Student: The target is the bacterial alkylphosphonate utilization protein PhnA: MLRAFFYNGAHFPSQQDPIMSNTDDNDTRTVRDSNGNPLANGDSVQLIKDLKVKGTSVTLKRGTIAKNIRLTDDDEEIECNVEKVKGLVLKTAFLKKV

The starting antibody Fv, numbered sequentially along each chain, is: VH: EVQLVESGGGLVQPGGSLRLSCAASGFTFDEYLINWVRQAPGKGLEWVSWILIGFNAIYYADSVKGRFTISRDNAKNSLSLQMNSLRDEDTAVYYCARVLGVGSVGGMDVWGQGTTVTVSS VL: DIQMTQSPSSVSASVGDRVTITCRASQGIDKSLAWYQQKPGKAPKFLIYARSRLHSGVPSRFSGSGSGTDFTLTISSLQPEDFATYYCLQSDEAPYTFGGGTKVEIK

Folding the sequences together gives this model.
């Protein structure tokens, strides 16, 4: 169903097969925002709550835009740029795609 | 070429002061978390402080808090570490180090060669 | 503050041996762990970040692993140039803290 939406009239991946859990890298590597929307390299996201920057005493306020995101090997986080600082890691559960 | 160069080390008596500098070339401090790290003779590495200029945020180790101050020298693309009320235990090689800015927090990828501070009577 | 307990404090090994160095954090630090190599009279050299990612130019015989509180640096086949002291660093929260170091001596 979800795959058919993206590949109308074309060859589909069969990633919606319920018995194929953890056997297809595409399904296990889809990174999603807090609303379930897929994220991709280069996207922008917005913080849905105040977040402490890991390893610092800095807190990013809700509504802050994080730009030029980069996907990692962890499906639950992204790397991004915020204001003047490069390479921050944020949890996707606290982000929404903009 | 990305480089960091520390300077300002020397011999000082206990209770004295020194000002160290860290000069960057090939990048600007504004975009990176910068650390001071020291190493006493024959000992391990000890973190001293960091600065994240883009957020105006600075943090100090308890051992130096209230005695050491980081500041930016805007005209020179450099940072300073003002060290006051120096003690024998502050004797060390002092390094400045840039944190790799990609989500790999705490990876200090560029280090200077160090400057030596000796606190002795 | 997070304490980093590094072991062993020293190890003697022959060229070609596998060497394993461990760091234990006093609380969970996720994957905020880095490894450094330091030779006498030199600044530390960056090896591994984010627990397991090799820095550019680091030989593939170096690897990192672990999770939560327990982390390992492995040198799969020790070379003469690997004689050095190795440090771990946690950067999950300030103050950042180094392990006490492990001196690797070539027999």
């Amino acid at each position: 169903m979800l795959r058919a939406f993206f590949y109308n009239g074309a060859h589909f991946p069969s990633q919606q097969d319920p018995i194929m859990s953890n056997t297809d890298d595409n399904d296990t590597r889809t990174v999603r925002d807090s609303n379930g929307n897929p994220l991709a390299n280069g996207d922008s996201v917005q913080l849905i709550k105040d977040l402490k920057v890991k390893g610092t005493s800095v807190t990013l306020k809700r509504g802050t835009i994080a730009k030029n995101i980069r996907l990692t090997d962890d499906d639950e986080e992204i790397e991004c740029n915020v204001e003047k600082v490069k390479g921050l890691v944020l949890k996707t559960a606290f982000l929404k795609k903009v | 070429e990305v480089q960091l160069v520390e300077s300002g080390g020397g011999l000082v008596q206990p209770g004295g002061s020194l000002r160290l500098s860290c000069a960057a070339s090939g990048f600007t401090f504004d975009e990176y978390l910068i650390n001071w790290v020291r190493q006493a003779p024959g000992k391990g590495l000890e973190w001293v402080s960091w600065i994240l200029i883009g957020f105006n945020a600075i943090y100090y180790a308890d051992s130096v808090k209230g005695r050491f101050t980081i500041s930016r020298d805007n005209a020179k693309n450099s940072l300073s570490l003002q060290m006051n009320s120096l003690r024998d235990e502050d004797t060390a090689v002092y390094y400045c180090a840039r944190v790799l800015g990609v989500g790999s927090v705490g990876g200090m990828d560029v280090w200077g060669q160090g400057t030596t501070v000796t606190v002795s009577s | 503050d997070i304490q980093m307990t590094q072991s062993p404090s020293s190890v003697s090994a022959s060229v070609g041996d596998r060497v394993t160095i461990t760091c234990r954090a006093s609380q969970g630090i996720d994957k905020s762990l880095a490894w450094y190599q330091q030779k006498p009279g030199k600044a530390p050299k960056f090896l591994i970040y984010a627990r397991s990612r090799l820095h550019s130019g680091v030989p593939s015989r170096f690897s990192g692993s672990g999770s939560g509180t327990d982390f390992t640096l492995t040198i799969s086949s020790l070379q003469p140039e690997d004689f050095a002291t190795y440090y771990c660093l946690q950067s999950d929260e300030a103050p950042y803290t180094f392990g006490g170091g492990t001196k690797v001596e070539i027999k």

Tutor: All structures and effects on binding described here are computed predictions, not laboratory measurements.

Student: The first candidate changes heavy-chain Gly103 to Ala in CDR-H3, where the glycine has no stable contact with the target. What happens?

Tutor: Predicted binding is unchanged. The backbones of the alanine and heavy-chain Val102 now hydrogen-bond to that of target Gly87, apparently for little net benefit. The starting design remains the running best.

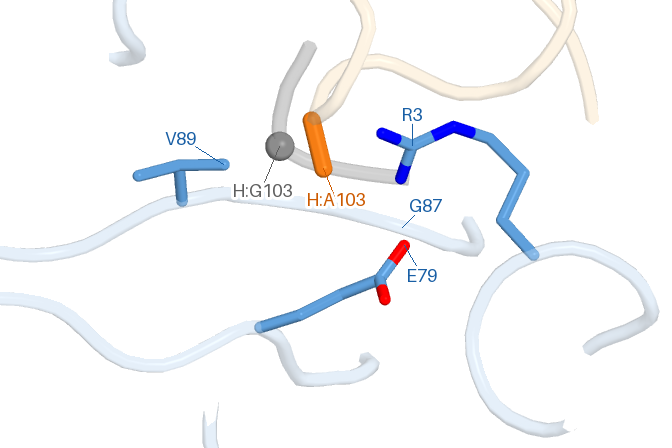
Heavy-chain Gly103 to Ala, with the old binder overlaid on the new pose, the old side chain gray, the new one orange, and target Glu79, Gly87 and Val89 blue. Dashes in these pictures mark polar contacts in a single prediction; the text follows the consensus of the predictions, so the two can differ.

Student: Heavy-chain Asp30, in CDR-H1, only grazes target Lys84. What about Asp30 to Thr?

Tutor: The change is computed to be neutral, so Asp stays. The pose shifts and threonine grazes the same lysine, suggesting that the negative charge contributes little in this design.

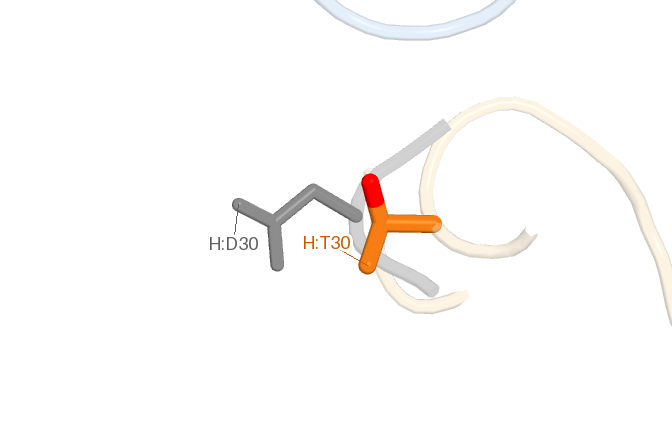
Heavy-chain Asp30 to Thr, with no target residue near enough to draw.

Student: Light-chain Tyr96, in CDR-L3, rests against target Gly55 and hydrogen-bonds to its backbone. How does Tyr96 to Phe fare?

Tutor: Predicted binding is about the same, and Tyr is retained. Removing the hydroxyl removes the hydrogen bond, but the ring still meets Gly55 in a shifted pose, so it may be the more useful part.

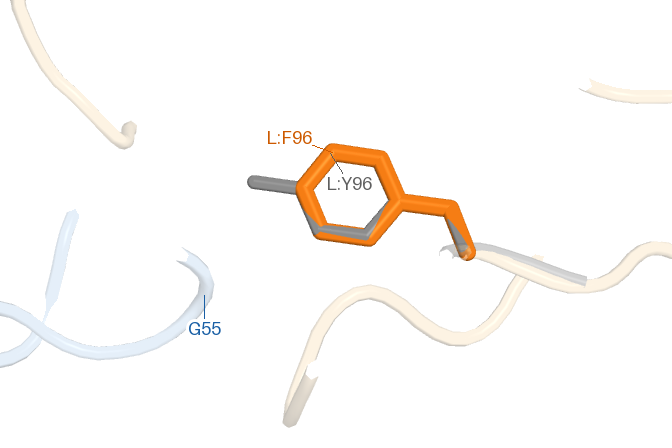
Light-chain Tyr96 to Phe beside target Gly55, with the old binder overlaid on the new pose.

Student: And heavy-chain Gly101 to Phe? This CDR-H3 glycine just brushes target Lys86 and Gly87.

Tutor: That is predicted to boost binding and becomes the running best. The pose adjusts, the ring lies against target Glu79 and Gly87, and heavy-chain Phe55 reaches target Leu88. The new ring probably covers surface left open where one glycine faced another.

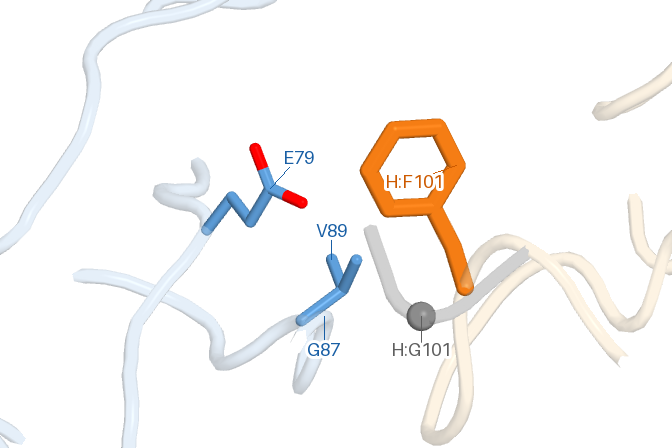
Heavy-chain Gly101 to Phe near target Glu79, Gly87 and Val89, with the old binder overlaid on the new pose.

Student: Next door, heavy-chain Val102 forms backbone hydrogen bonds with target Gly87 and Val89. What does Val102 to Leu do?

Tutor: It leaves predicted binding essentially unchanged and is not adopted. Leucine keeps those bonds and touches target Leu88, while heavy-chain Val105 meets target Val89 as the pose moves. The added contacts bring no clear advantage here.

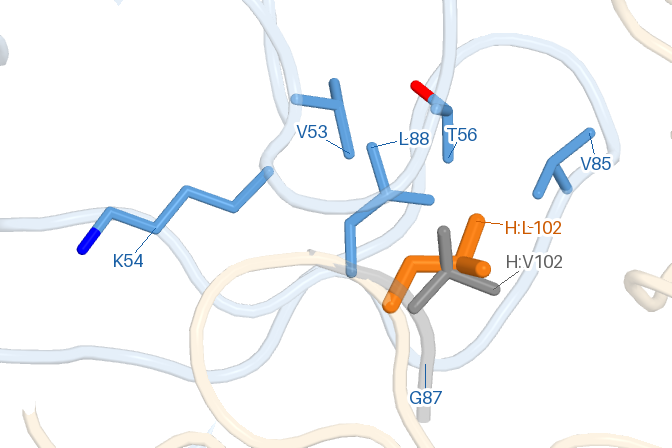
Heavy-chain Val102 to Leu among target Val53, Val85, Gly87 and Leu88.

Student: Light-chain Arg53, in CDR-L2, makes a salt bridge with target Asp73. What follows from Arg53 to Lys?

Tutor: A large predicted loss, so Arg stays. Lysine keeps the positive charge but finds no lasting contact, and the pose shifts. Its shorter reach may play a part, though that does not establish that the bridge is essential.

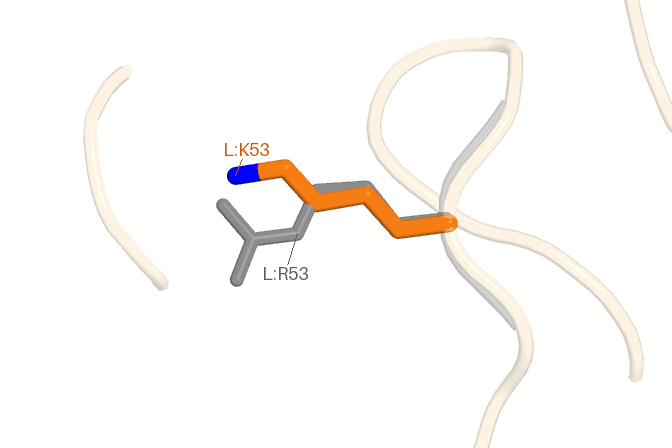
Light-chain Arg53 to Lys, with the old binder overlaid on the new pose and no target residue near enough to draw.

Student: What about heavy-chain Val99 to Leu, at a CDR-H3 position with no consistent target contact?

Tutor: Predicted binding is improved, and Leu99 joins Phe101 in the running best. Leucine makes no consistent contact either; the pose shifts, and heavy-chain Phe55 leaves target Leu88. The contacts don't explain the gain, although an effect on loop shape is possible.

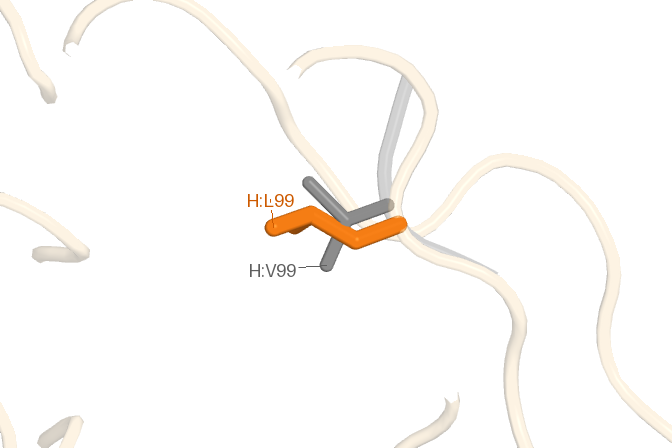
Heavy-chain Val99 to Leu, with no target residue within drawing range.

Student: Heavy-chain Phe101 now lies against target Glu79, Gly87 and Val89. How does Phe101 to Leu compare?

Tutor: It is computed to be strongly unfavorable, and Phe is kept. This candidate cannot be placed reliably on the target, so its contacts are unknown. Perhaps a branched side chain cannot cover that patch as a flat ring does.

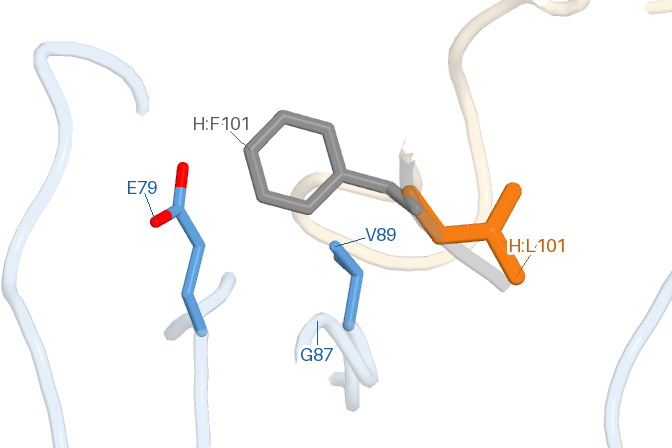
Heavy-chain Phe101 to Leu, overlaid on the earlier design's pose beside target Glu79, Gly87 and Val89.

Student: In CDR-H2, heavy-chain Ala57 lightly touches target Ser57 and Val58. What comes of Ala57 to Trp?

Tutor: Predicted binding is sharply reduced, so Ala remains. No trustworthy pose emerges. The bulky indole may simply not fit beside this target loop.

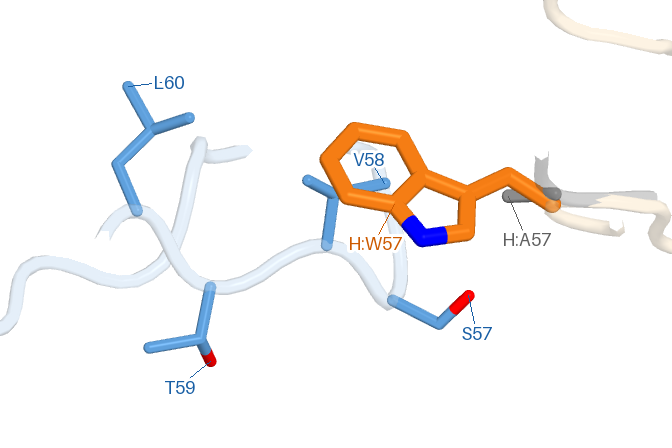
Heavy-chain Ala57 to Trp, overlaid on the earlier design's pose beside target Ser57, Val58, Thr59 and Leu60.

Student: Heavy-chain Gly103 now shares a backbone hydrogen bond with target Lys54. What about Gly103 to Gln?

Tutor: That is predicted to diminish binding greatly and is dropped. Glutamine touches target Lys54 and Val89, and heavy-chain Phe55 regains target Leu88, but the bond to Lys54 disappears. Heavy-chain Val102 also loses its contact with target Val53 and its backbone bond to target Val89. Since alanine was tolerated in the starting design, the longer side chain may be what unsettles the loop.

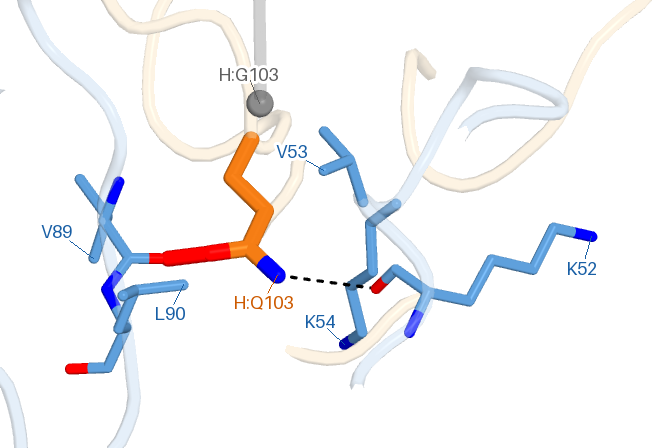
Heavy-chain Gly103 to Gln near target Val53, Lys54 and Val89.

Student: Heavy-chain Tyr32, in CDR-H1, leans on target Lys86. How does Tyr32 to Asp turn out?

Tutor: It brings a large predicted loss, and Tyr stays. Aspartate forms a salt bridge with Lys86, but heavy-chain Glu31 loses its own bridge to that lysine, and heavy-chain Asp30 loses its bridge to target Lys84. New packing by heavy-chain Glu31 and Leu52 does not compensate. Another acid in this loop probably competes with its neighbors while sacrificing the ring's contact.

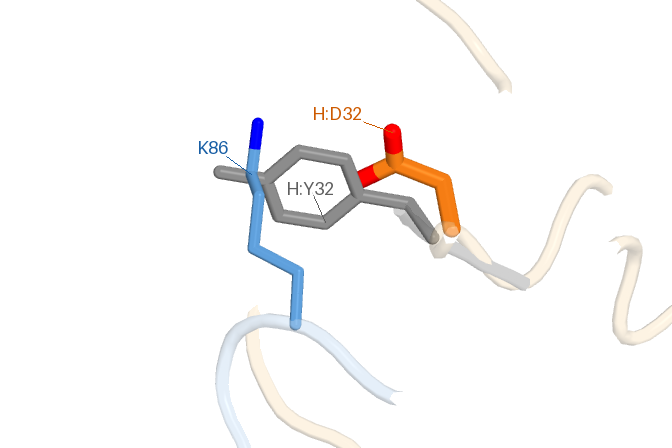
Heavy-chain Tyr32 to Asp beside target Lys86.

Student: Heavy-chain Val102 now touches target Val53 and Leu88, besides its backbone bonds to target Gly87 and Val89. What does Val102 to Leu do in this setting?

Tutor: Here it is computed to be favorable, and it enters the running best. Leucine keeps the same partners, while heavy-chain Gly103 loses its backbone bond to target Lys54. The larger side chain may fill the hydrophobic space more fully. The same change was neutral before heavy-chain Leu99 arrived, so its value seems to depend on that residue.

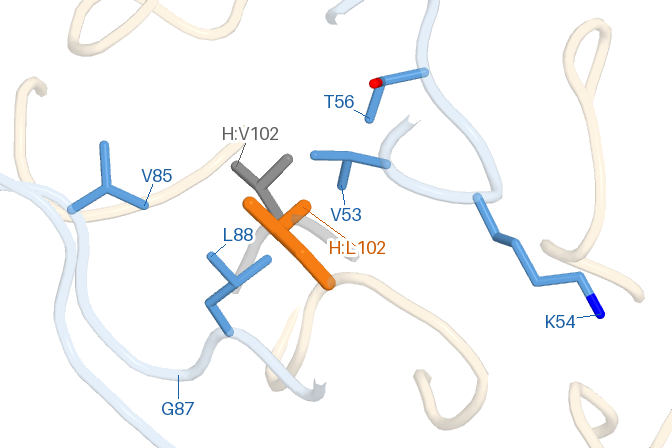
Heavy-chain Val102 to Leu, with target Val53, Lys54, Gly87 and Leu88 nearby.

Student: And light-chain Ala94 to Glu? That CDR-L3 alanine only skims target Gly55.

Tutor: Predicted binding holds level, so the change is not carried forward. Glutamate contacts target Thr56 and hydrogen-bonds to the backbone of target Ser57, while light-chain Arg53 loses a salt bridge to target Glu77. These effects may cancel.

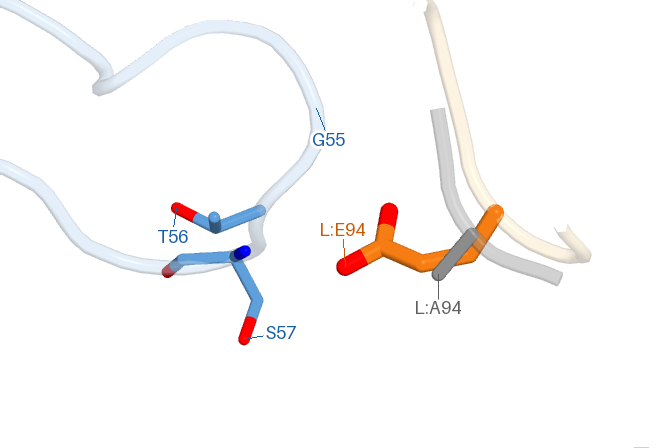
Light-chain Ala94 to Glu beside target Gly55, Thr56 and Ser57.

Student: Heavy-chain Arg98, at the base of CDR-H3, has no persistent target contact. What about Arg98 to Ser?

Tutor: Predicted binding is greatly reduced, so Arg is retained. Serine doesn't engage the target either, but the pose shifts. Heavy-chain Phe101 loses target Glu79, heavy-chain Val105 loses target Val89, and light-chain Arg53 loses target Glu77, although heavy-chain Phe55 gains target Leu88. The arginine plausibly braces the loop from within the antibody.

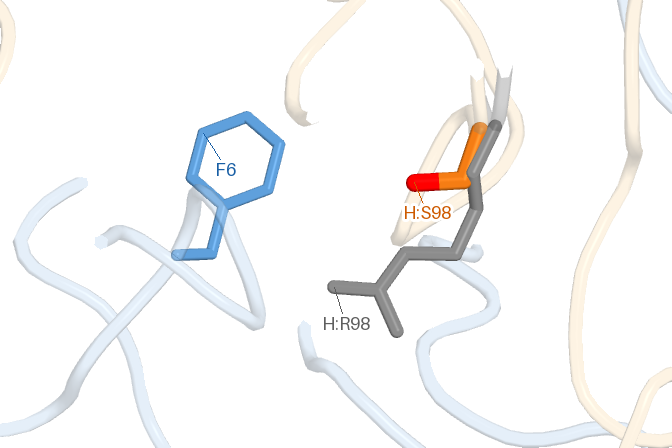
Heavy-chain Arg98 to Ser, shown with target Phe6.

Student: Light-chain Arg53 pairs with target Asp73 and Glu77 in the running best. What is the effect of Arg53 to Ile?

Tutor: It is computed to be roughly neutral, and Arg stays. Isoleucine gives up the salt bridges and merely brushes Asp73. They therefore look dispensable in this design, and a lost bridge alone is a poor explanation for the earlier lysine result, which came with a different background and a shifted pose.

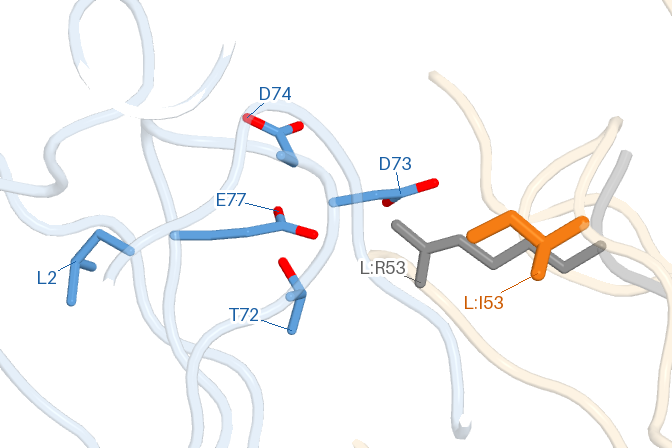
Light-chain Arg53 to Ile near target Asp73, Asp74 and Glu77.

Student: How about heavy-chain Phe101 to Trp, where the phenyl ring covers target Glu79, Gly87 and Val89?

Tutor: That is predicted to diminish binding severely, so Phe remains. Tryptophan touches the same residues and adds a hydrogen bond to Glu79, while light-chain Arg53 loses its bridge to target Glu77. Those contacts hardly account for so large a loss. With glycine and leucine also inferior, the site may need a ring of phenylalanine's size and shape.

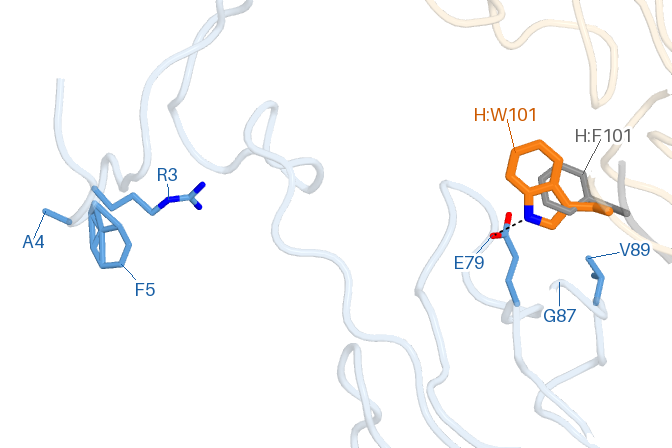
Heavy-chain Phe101 to Trp near target Arg3, Phe5, Glu79, Gly87 and Val89.

Student: Which design is best overall?

Tutor: The one combining heavy-chain Gly101 to Phe, Val99 to Leu and Val102 to Leu, a large predicted gain over the start: VH: EVQLVESGGGLVQPGGSLRLSCAASGFTFDEYLINWVRQAPGKGLEWVSWILIGFNAIYYADSVKGRFTISRDNAKNSLSLQMNSLRDEDTAVYYCARLLFLGSVGGMDVWGQGTTVTVSS VL: DIQMTQSPSSVSASVGDRVTITCRASQGIDKSLAWYQQKPGKAPKFLIYARSRLHSGVPSRFSGSGSGTDFTLTISSLQPEDFATYYCLQSDEAPYTFGGGTKVEIK

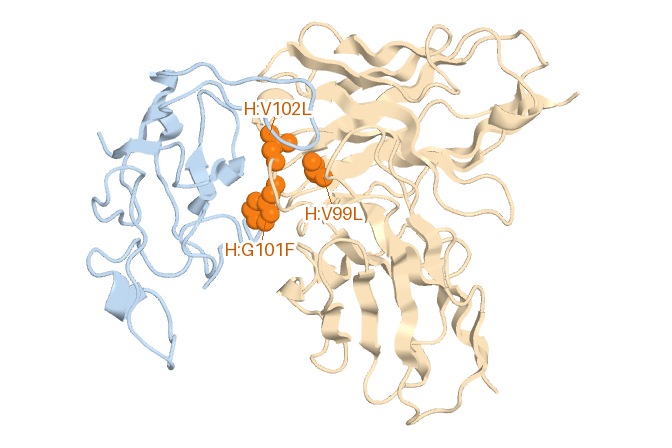
The whole final complex, with the target pale blue, the binder pale orange and the side chains that differ from the start as orange spheres.

Student: What does this target want from a binder?

Tutor: The predictions favor a CDR-H3 that pairs its backbone with target Gly87 and Val89 and carries well-fitted hydrophobic side chains. Heavy-chain Phe101 covers target Glu79, Gly87 and Val89, and heavy-chain Leu102 sits against target Val53 and Leu88. Heavy-chain Arg98 and Leu99 are favored without steady target contact, perhaps because they shape the loop.

Around that center, the modelled interface uses aromatics: heavy-chain Phe55 lies on target Val58, Leu60, Val82 and Val85, heavy-chain Tyr32 on target Lys86, heavy-chain Trp50 on target Thr56, and light-chain Tyr96 on target Gly55. Charges are matched too. Heavy-chain Asp30 and Glu31 meet target Lys84 and Lys86, light-chain Asp30 and Asp92 meet target Lys54, and light-chain Lys31 and Arg53 face the target's acidic patch of Asp73, Asp74 and Glu77. Several of these positions are never varied, so their importance is less certain.

The predictions argue against Leu or Trp at heavy-chain 101, Trp at heavy-chain 57, Gln at heavy-chain 103, Asp at heavy-chain 32, Ser at heavy-chain 98 and Lys at light-chain 53. Overall, they favor a close hydrophobic fit in CDR-H3 over extra bulk or added polar bonds.